User: What is the target, and where is the site?

Reply: It is a cyanobacterial transcriptional regulator of the HxlR family, or possibly one domain of it. The site is mostly helical, with a strip of acidic side chains and a neighboring strand and loop.

User: The target sequence is: MQLSQSRNLPKKIPASQPTVAHIVEHTLGCKWMLEVLRLIRQGINRPGAMTRATEGLTTKVLNERLVDLVNFGIVEKVAYPEIPPRVEYKLTAFGSRFVEILDMIDDLEEYCQSRL

The starting binder, a nanobody, is: QVQLVESGGGLVQAGGSLKVSCAASGRGFSKRNLAWFRQAPGKEREFVSGIYTNGITKYADSVKGRFTISRDNTKNTVSLQMDSLKPEDTAVYYCAASSRSLYPSDDEDDFPYWGQGTQVTVSS

A model of the two together, with the target as the first chain:
């Protein structure tokens, strides 16, 4: 048992704890996930604004994507004490580095298109 | 991954001018917000100036009218021209960069990449 020390969740290491590779696979495989991230990066970070900005994105699907993004540590939920409550989602420090990986995919696609 | 290296710090008399520069390496410079922060001894780090991907600039109230931020996307540099310097401007000045395509921000938590800083000392 040498797992408890540095690992963050200073608890068990469950088989379900995702690797960065797993998070990338999930993110690329879920409809709307990249769009939700793009909206957050543009400052459209309230759930109501996200659904209004995106035809076909339902509140139910959006909430599922946001839960996943929070659980992966990519975004954090920020609640403001208003009536009704105002909720915003922002990239975490990990999330800021994670989206660089996604941007590298775009960079490679651009490289492929510019060849020849 | 982005690496940032500041230069141009030094000692200057009050009322004088100094230009600090920051050279960036890594991809996507033109798509990143860039900012200068500073930290005086015993104080918290504070926002000084930002220049965003759309060219819009922002300044802390304490430096408006005296400092000018600029960027050169062909040389991957951001600079801060500091005029009418005061002893209160004495600090370590840090260059910072955001992730790509981020909204404009003056919040240091939106800047994952930082230089090691350059000392600016303003004597009376």
């Amino acid at each position: 048992m040498q797992l408890s020390q540095s690992r963050n969740l200073p608890k068990k290491i469950p088989a379900s704890q995702p690797t960065v590779a797993h998070i990338v696979e999930h993110t690329l495989g879920c409809k709307w996930m990249l769009e939700v991230l793009r909206l957050i990066r543009q400052g459209i970070n309230r759930p109501g604004a996200m659904t209004r900005a995106t035809e076909g994105l339902t509140t139910k699907v959006l909430n599922e994507r946001l839960v996943d993004l929070v659980n992966f540590g990519i975004v954090e939920k920020v609640a403001y004490p208003e009536i009704p409550p105002r909720v915003e989602y922002k990239l975490t420090a990990f999330g800021s580095r994670f989206v660089e990986i996604l941007d590298m995919i775009d960079d490679l696609e651009e490289y492929c298109q510019s060849r020849l | 991954q982005v690496q940032l290296v500041e230069s141009g710090g030094g000692l200057v008399q009050a009322g004088g001018s100094l230009k600090v520069s920051c050279a960036a390496s890594g991809r996507g410079f033109s798509k990143r917000n860039l900012a200068w922060f500073r930290q005086a001894p015993g104080k918290e780090r504070e926002f000084v100036s930002g220049i965003y991907t759309n060219g819009i600039t922002k300044y802390a109230d304490s430096v408006k009218g005296r400092f000018t931020i600029s960027r050169d996307n062909t040389k991957n540099t951001v600079s801060l021209q500091m005029d009418s310097l005061k002893p209160e401007d004495t600090a370590v000045y840090y260059c910072a960069a955001s992730s790509r395509s981020l909204y404009p921000s003056d919040d240091e938590d939106d800047f994952p990449y930082w230089g090691q800083g350059t000392q600016v000392t303003v004597s009376s």

Reply: Numbering is sequential along each chain, not by an antibody scheme. All structures and binding effects here are predictions and may be mistaken.

User: The first trial puts asparagine in place of the binder's Arg100, in CDR3. The arginine forms salt bridges with target Glu100, Asp103 and Asp107 and a backbone hydrogen bond to Arg41. Is this predicted to improve on the starting design?

Reply: No, it is a step backward, with no reliable pose. Asparagine is probably too short to reach along the acidic strip.

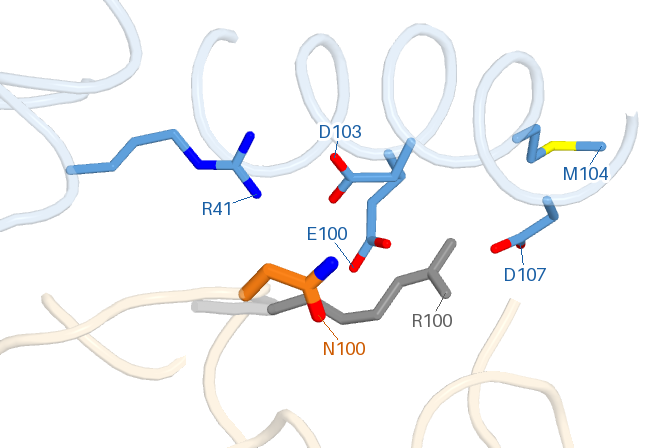
Asparagine in place of binder Arg100 near target Glu100, Asp103 and Asp107, with the old side chain gray, the new orange and the target blue. Throughout, dashed lines are the polar contacts of just the one model drawn; the text goes by what most predictions agree on, which may be fewer bonds.

User: Does tyrosine in place of the binder's Arg32, a CDR1 residue paired with target Glu100, impair binding?

Reply: Yes, predicted binding suffers and the placement becomes uncertain. Losing the salt bridge is the likely cause.

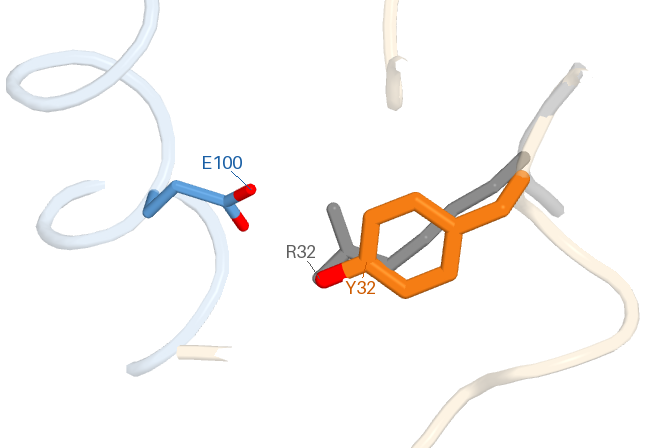
Tyrosine in place of binder Arg32, near target Glu100.

User: Next, the binder gets histidine in place of Ser99, tryptophan in place of Leu102 and histidine in place of Tyr103. The originals touch target Ser96, Arg41 and the Arg41–Gly43 stretch, respectively. Briefly, the effect?

Reply: Predicted binding weakens, and no clear pose emerges. Larger side chains may crowd the site, but no single mutation can be blamed.

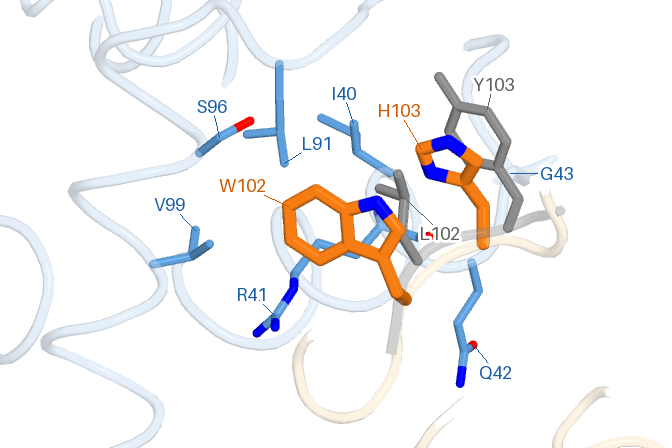
Tryptophan and histidine in place of binder Leu102 and Tyr103, near target Arg41, Gln42 and Gly43.

User: Is glutamine in place of the binder's Leu102, which rests on target Arg41, an expected improvement?

Reply: No, a setback, without a dependable pose. The hydrocarbon part of Arg41 probably suits a nonpolar neighbor better than an amide.

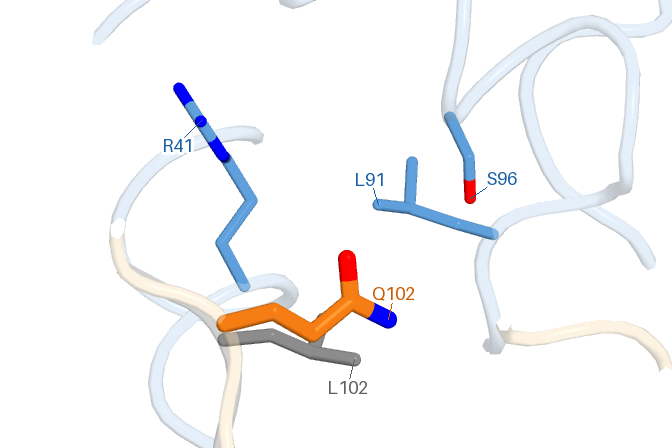
Glutamine in place of binder Leu102, near target Arg41 and Leu91.

User: The binder's Asp110 only grazes target Lys90. Does glutamate in its place hurt?

Reply: Yes, modelled binding is impaired and the pose is unresolved. So faint a contact does not explain the loss.

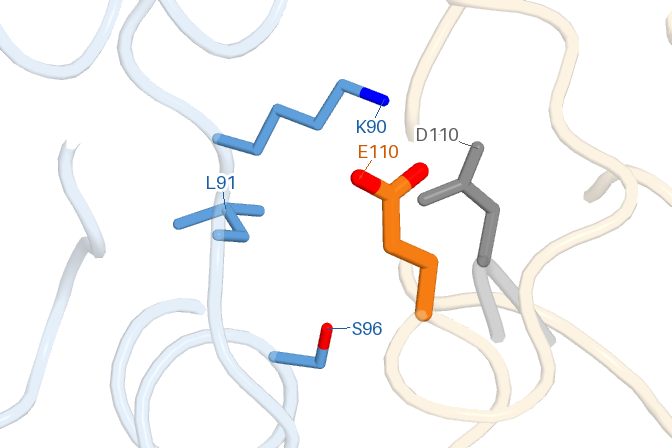
Glutamate in place of binder Asp110, near target Lys90, Leu91 and Ser96.

User: The binder's Tyr103 lies against target Gln42 and Gly43 and makes a backbone-to-backbone hydrogen bond with Arg41. Serine in its place, and binding?

Reply: The prediction worsens, with no trustworthy placement. Serine could make the same backbone bond, so the ring's packing probably matters.

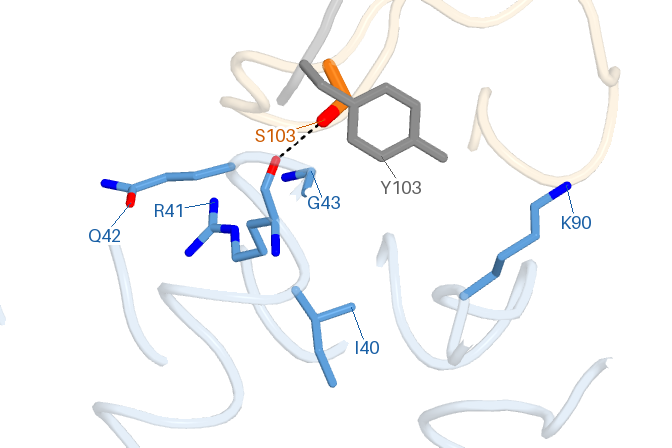
Serine in place of binder Tyr103, near target Arg41, Gln42 and Gly43.

User: Now the binder takes histidine in place of Arg27, isoleucine in place of Leu102, serine in place of Asp110 and arginine in place of Tyr113. In that order, the originals pair with target Asp107, rest on Arg41, graze Lys90 and hydrogen-bond to Glu100. Is this predicted to beat the incumbent, the best design so far?

Reply: Yes, it improves on it, and all four mutations carry forward. The pose shifts. Binder Arg113 forms a salt bridge with target Glu100, despite the like charge of Arg97 nearby. Binder Ile102 touches both Arg41 and Leu91, Ser110 brushes Ser96, and His27 has no lasting contact. The binder's Asp109 also settles against target Ala93 and Ser96. This trial cannot apportion the credit.

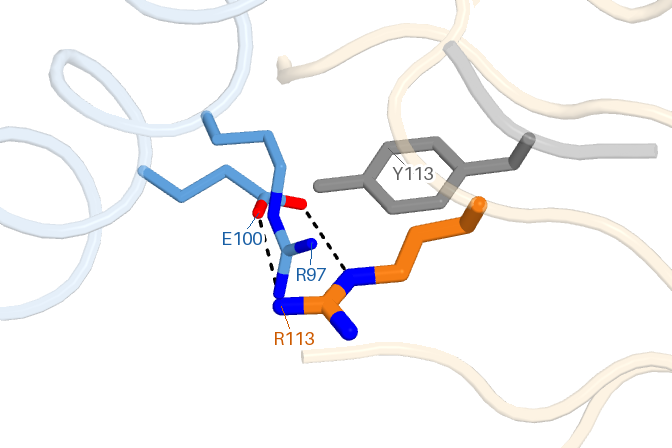
Arginine in place of binder Tyr113, near target Arg97 and Glu100.

User: Take arginine in place of the binder's Ser101, histidine in place of Tyr103 and glutamate in place of Asp109. Ser101 skims target Arg41, Tyr103 lies on Arg41 and Gly43, and Asp109 touches Ala93 and makes a backbone hydrogen bond to Ser96. Is binding impaired?

Reply: Yes, severely in the prediction, and no pose is convincing. The new arginine might repel target Arg41, though the other mutations could equally be responsible.

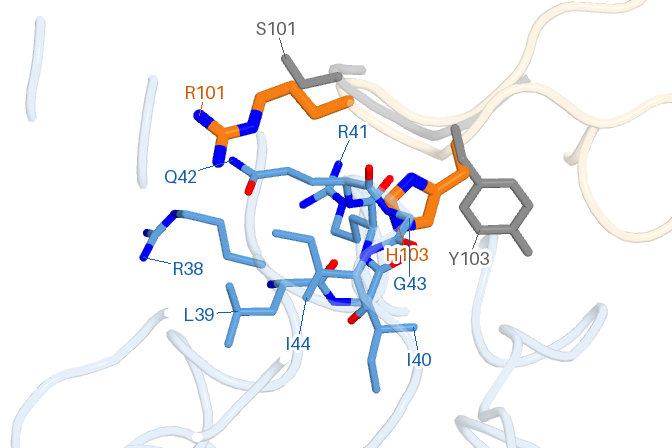
Arginine and histidine in place of binder Ser101 and Tyr103, near target Arg41, Gln42 and Gly43.

User: What about serine in place of the binder's His27, with asparagine in place of both Arg100 and Pro112? His27 has no stable partner, Arg100 pairs with target Asp103 and Asp107, and Pro112 sits on Ser96, Arg97 and Glu100.

Reply: Predicted binding falls sharply, leaving the placement unclear. Asparagine at binder position 100 already hurts alone, so it plausibly contributes.

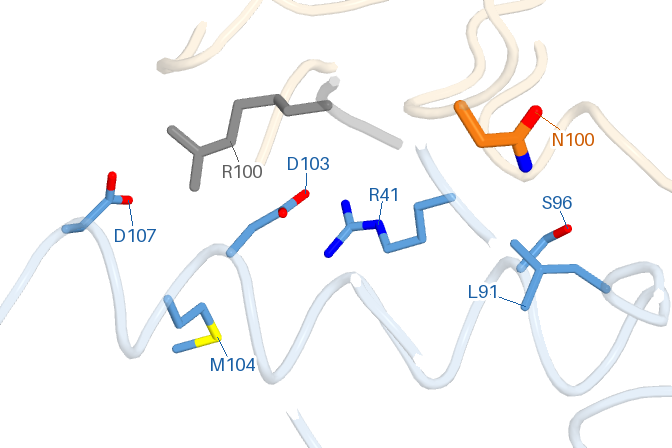
Asparagine in place of binder Arg100, near target Arg41, Asp103 and Asp107.

User: The binder's Ile102 contacts target Arg41 and Leu91. Is glycine in its place an expected gain?

Reply: No, a step back. Glycine hardly reaches Arg41 and loses Leu91, again suggesting that this spot needs nonpolar bulk.

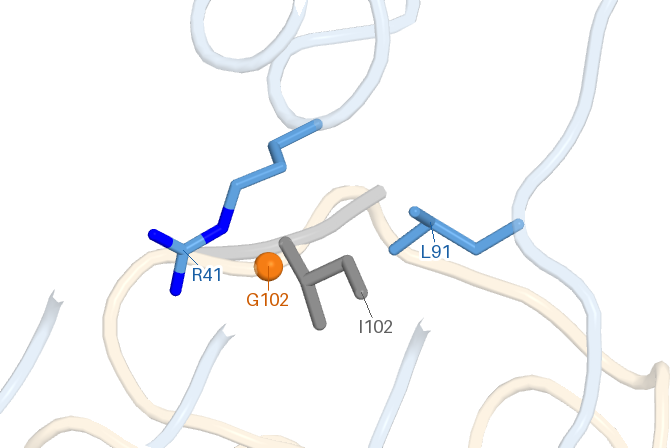
Glycine in place of binder Ile102, near target Arg41 and Leu91.

User: Next come phenylalanine in place of the binder's Arg32, threonine in place of Ser99, tyrosine in place of Arg100 and leucine in place of Tyr103. The arginines pair with the target's acidic strip, Ser99 skims Val99 and its surroundings, and Tyr103 lies on Arg41 and Gly43. Does binding suffer?

Reply: Yes, the predicted loss is large, with no settled pose. Several contacts change together, so the cause stays open.

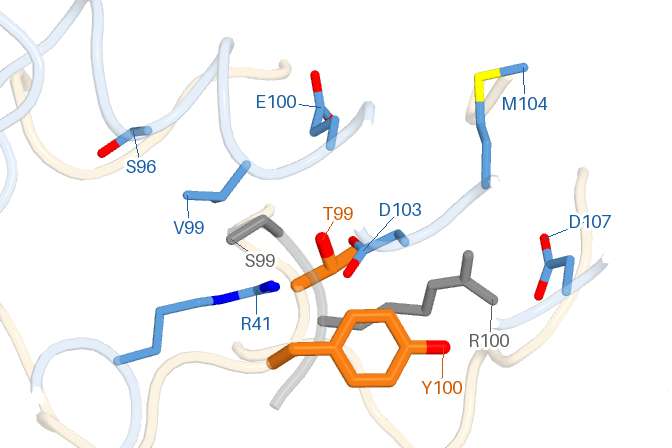
Threonine and tyrosine in place of binder Ser99 and Arg100, near target Arg41, Val99, Asp103 and Asp107.

User: The binder's Pro112 sits on target Ser96, Arg97 and Glu100. Alanine in its place, and binding?

Reply: Little predicted effect, so the incumbent stays. Alanine touches the same residues, suggesting that the proline ring is dispensable.

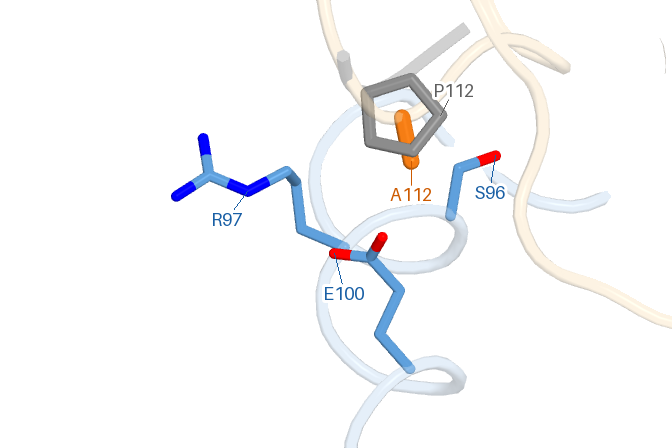
Alanine in place of binder Pro112, near target Ser96, Arg97 and Glu100.

User: The binder's Arg113 pairs with target Glu100, close to Arg97. Is tyrosine in its place, as at the start, predicted to be better?

Reply: No, worse, and the pose is in doubt. This isolates one of the four retained mutations and suggests that the salt bridge outweighs repulsion from Arg97.

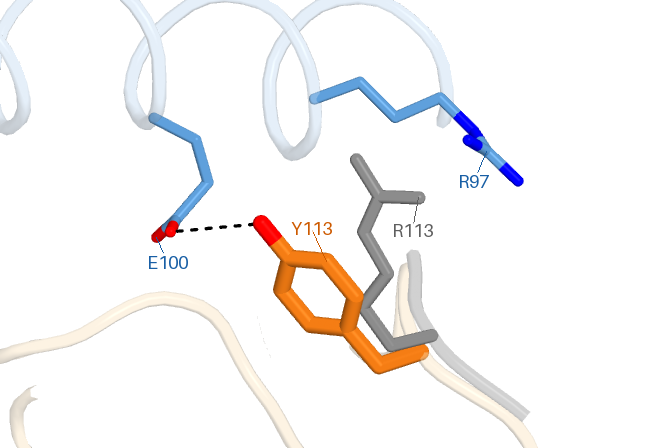
Tyrosine in place of binder Arg113, near target Arg97 and Glu100.

User: Besides its salt bridges, the binder's Arg100 makes backbone hydrogen bonds to target Arg41 and Asp103. Does proline in its place impair binding?

Reply: Yes, greatly, by the prediction, and no firm pose remains. Proline lacks both reach and a backbone NH, and may distort the loop.

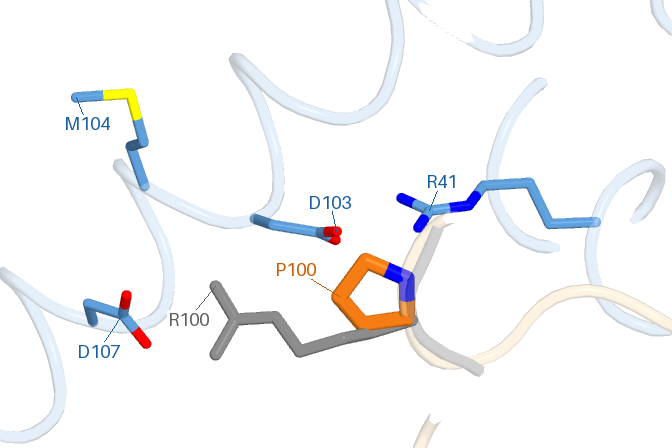
Proline in place of binder Arg100, near target Arg41, Asp103 and Asp107.

User: And tyrosine alone in place of that same Arg100, with its bonds to target Arg41, Asp103 and Asp107?

Reply: Predicted binding improves, making this the incumbent. Tyrosine keeps the backbone hydrogen bonds, lies against Asp103 and Asp107, and hydrogen-bonds to Asp107. Binder Lys31 also gains a salt bridge with target Glu110. Reach and hydrogen bonding seem to matter more here than charge. The earlier loss involving this tyrosine therefore probably comes from the accompanying mutations.

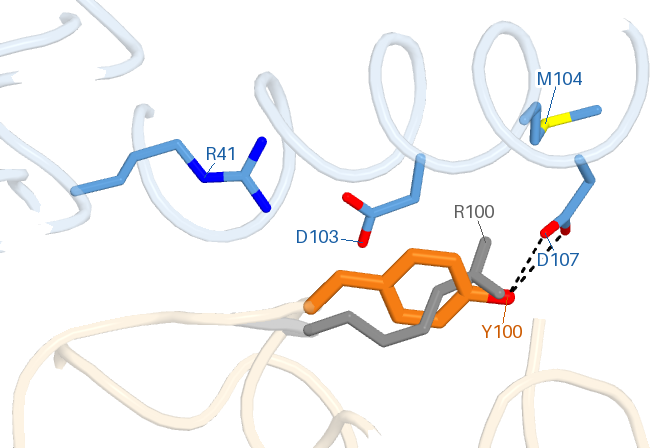
Tyrosine in place of binder Arg100, near target Arg41, Asp103 and Asp107.

User: Consider tyrosine in place of the binder's Arg32, glycine in place of Ser99, glutamate in place of Tyr100 and leucine in place of Asp109. The originals contact target Glu100, Arg41, the Asp103–Asp107 pair, and Ala93 with Ser96, respectively. An expected improvement?

Reply: No, a large step backward, with no credible pose. Glutamate would face two aspartates, and tyrosine at binder position 32 hurts alone in the starting design, but neither is isolated here.

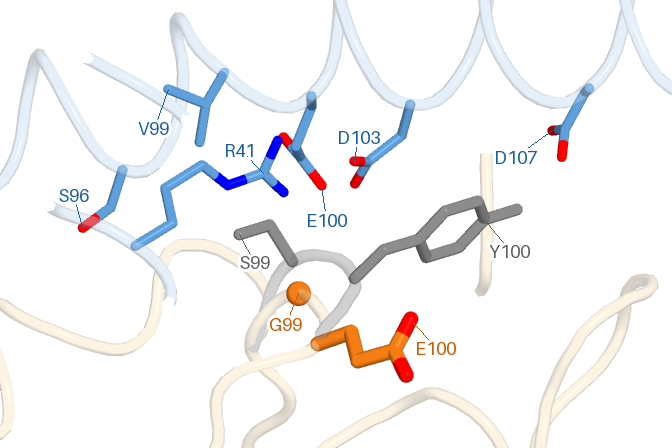
Glycine and glutamate in place of binder Ser99 and Tyr100, near target Arg41, Asp103 and Asp107.

User: The binder's Ser110 just brushes target Ser96. Does isoleucine in its place impair binding?

Reply: No, it improves predicted binding and is kept. Isoleucine reaches target Leu91, and that hydrophobic contact seems to outweigh a lost salt bridge between binder Asp107 and target Lys90.

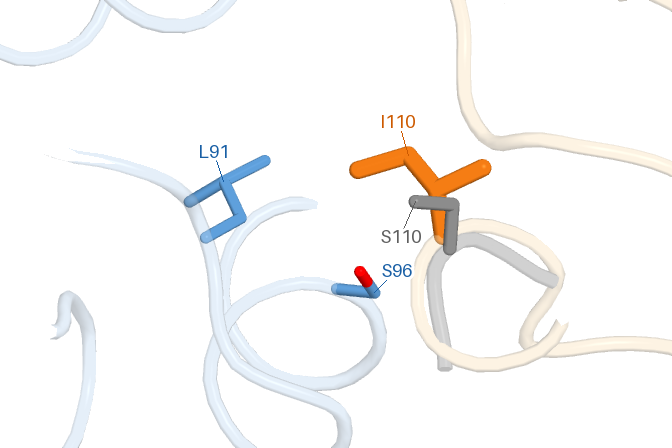
Isoleucine in place of binder Ser110, near target Leu91 and Ser96.

User: Now the binder gets alanine in place of Ser99, threonine in place of Asp106 and valine in place of Ile110. Ser99 hydrogen-bonds to target Arg41, Asp106 has no regular partner, and Ile110 touches Leu91. The effect?

Reply: Predicted binding improves, and all three carry forward. Their own contacts do not explain it: Ala99 and Val110 touch the target only lightly, and Thr106 still lacks a partner. The gain may be indirect, as binder Tyr103 now leans on target Leu91 and hydrogen-bonds to its backbone, while binder Asp107 regains Lys90.

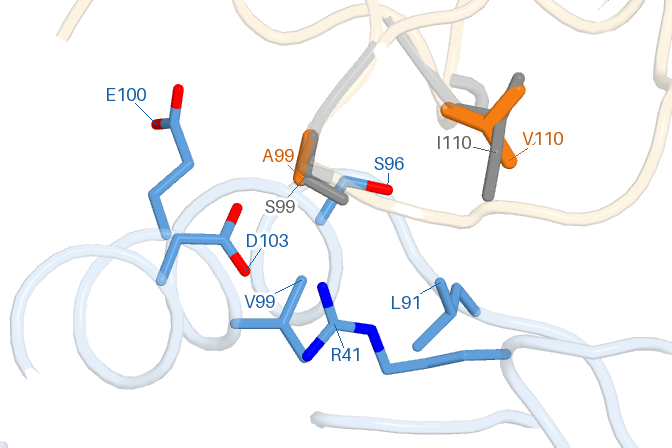
Alanine and valine in place of binder Ser99 and Ile110, near target Arg41, Leu91, Ser96 and Val99.

User: Is serine in place of the binder's Pro112, on target Ser96, Arg97 and Glu100, predicted to beat the incumbent?

Reply: No, it falls behind. Serine keeps those contacts and adds a hydrogen bond to Glu100, which also pairs with binder Arg32 again. However, binder Tyr103 loses its hold on target Leu91, which may cost more.

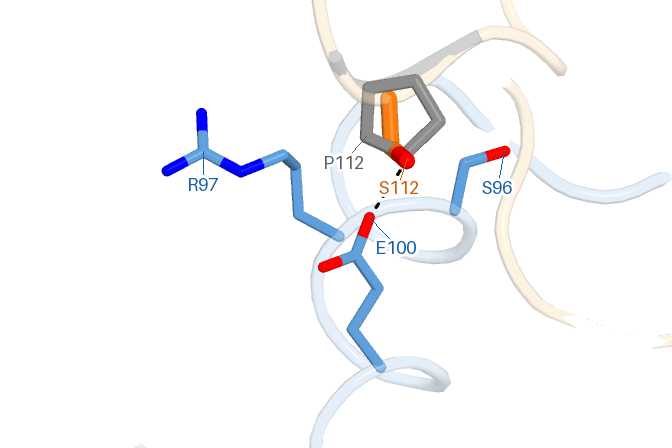
Serine in place of binder Pro112, near target Ser96, Arg97 and Glu100.

User: Which design is best overall?

Reply: The incumbent carrying His27, Ala99, Tyr100, Ile102, Thr106, Val110 and Arg113. It is predicted to bind far better than the start, with a confidently modelled interface.

Its sequence is: QVQLVESGGGLVQAGGSLKVSCAASGHGFSKRNLAWFRQAPGKEREFVSGIYTNGITKYADSVKGRFTISRDNTKNTVSLQMDSLKPEDTAVYYCAASAYSIYPSTDEDVFPRWGQGTQVTVSS

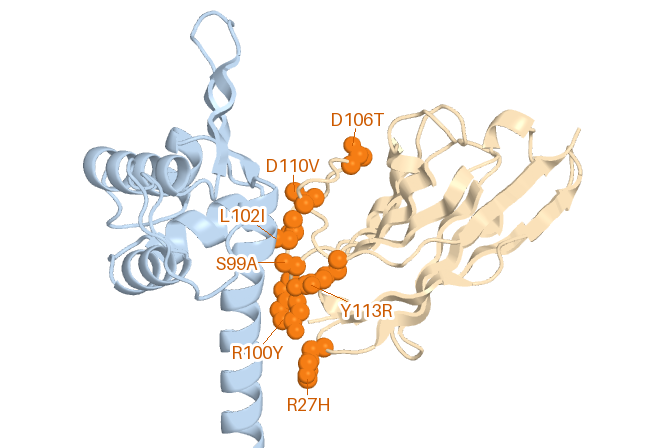
The final complex, with the target pale blue, the binder pale orange and side chains that differ from the start as orange spheres.

User: What does this target want from a binder?

Reply: The predictions favor an interface carried by CDR3. Binder position 100 needs a long hydrogen-bond donor against target Asp103 and Asp107, with tyrosine ahead of arginine. Position 102 suits a branched nonpolar side chain on target Arg41, and position 103 a tyrosine spanning Arg41, Gly43 and Leu91. Arginine at 113 answers target Glu100. Binder Asp107 and Asp109 add contacts with target Lys90 and with Ala93 and Ser96, though neither is tested alone. Isoleucine or valine fits at 110, and proline or alanine at 112.

The predictions disfavor asparagine or proline at binder position 100, glutamine or glycine at 102, serine at 103 or 112, glutamate at 110, and tyrosine at 32 or 113.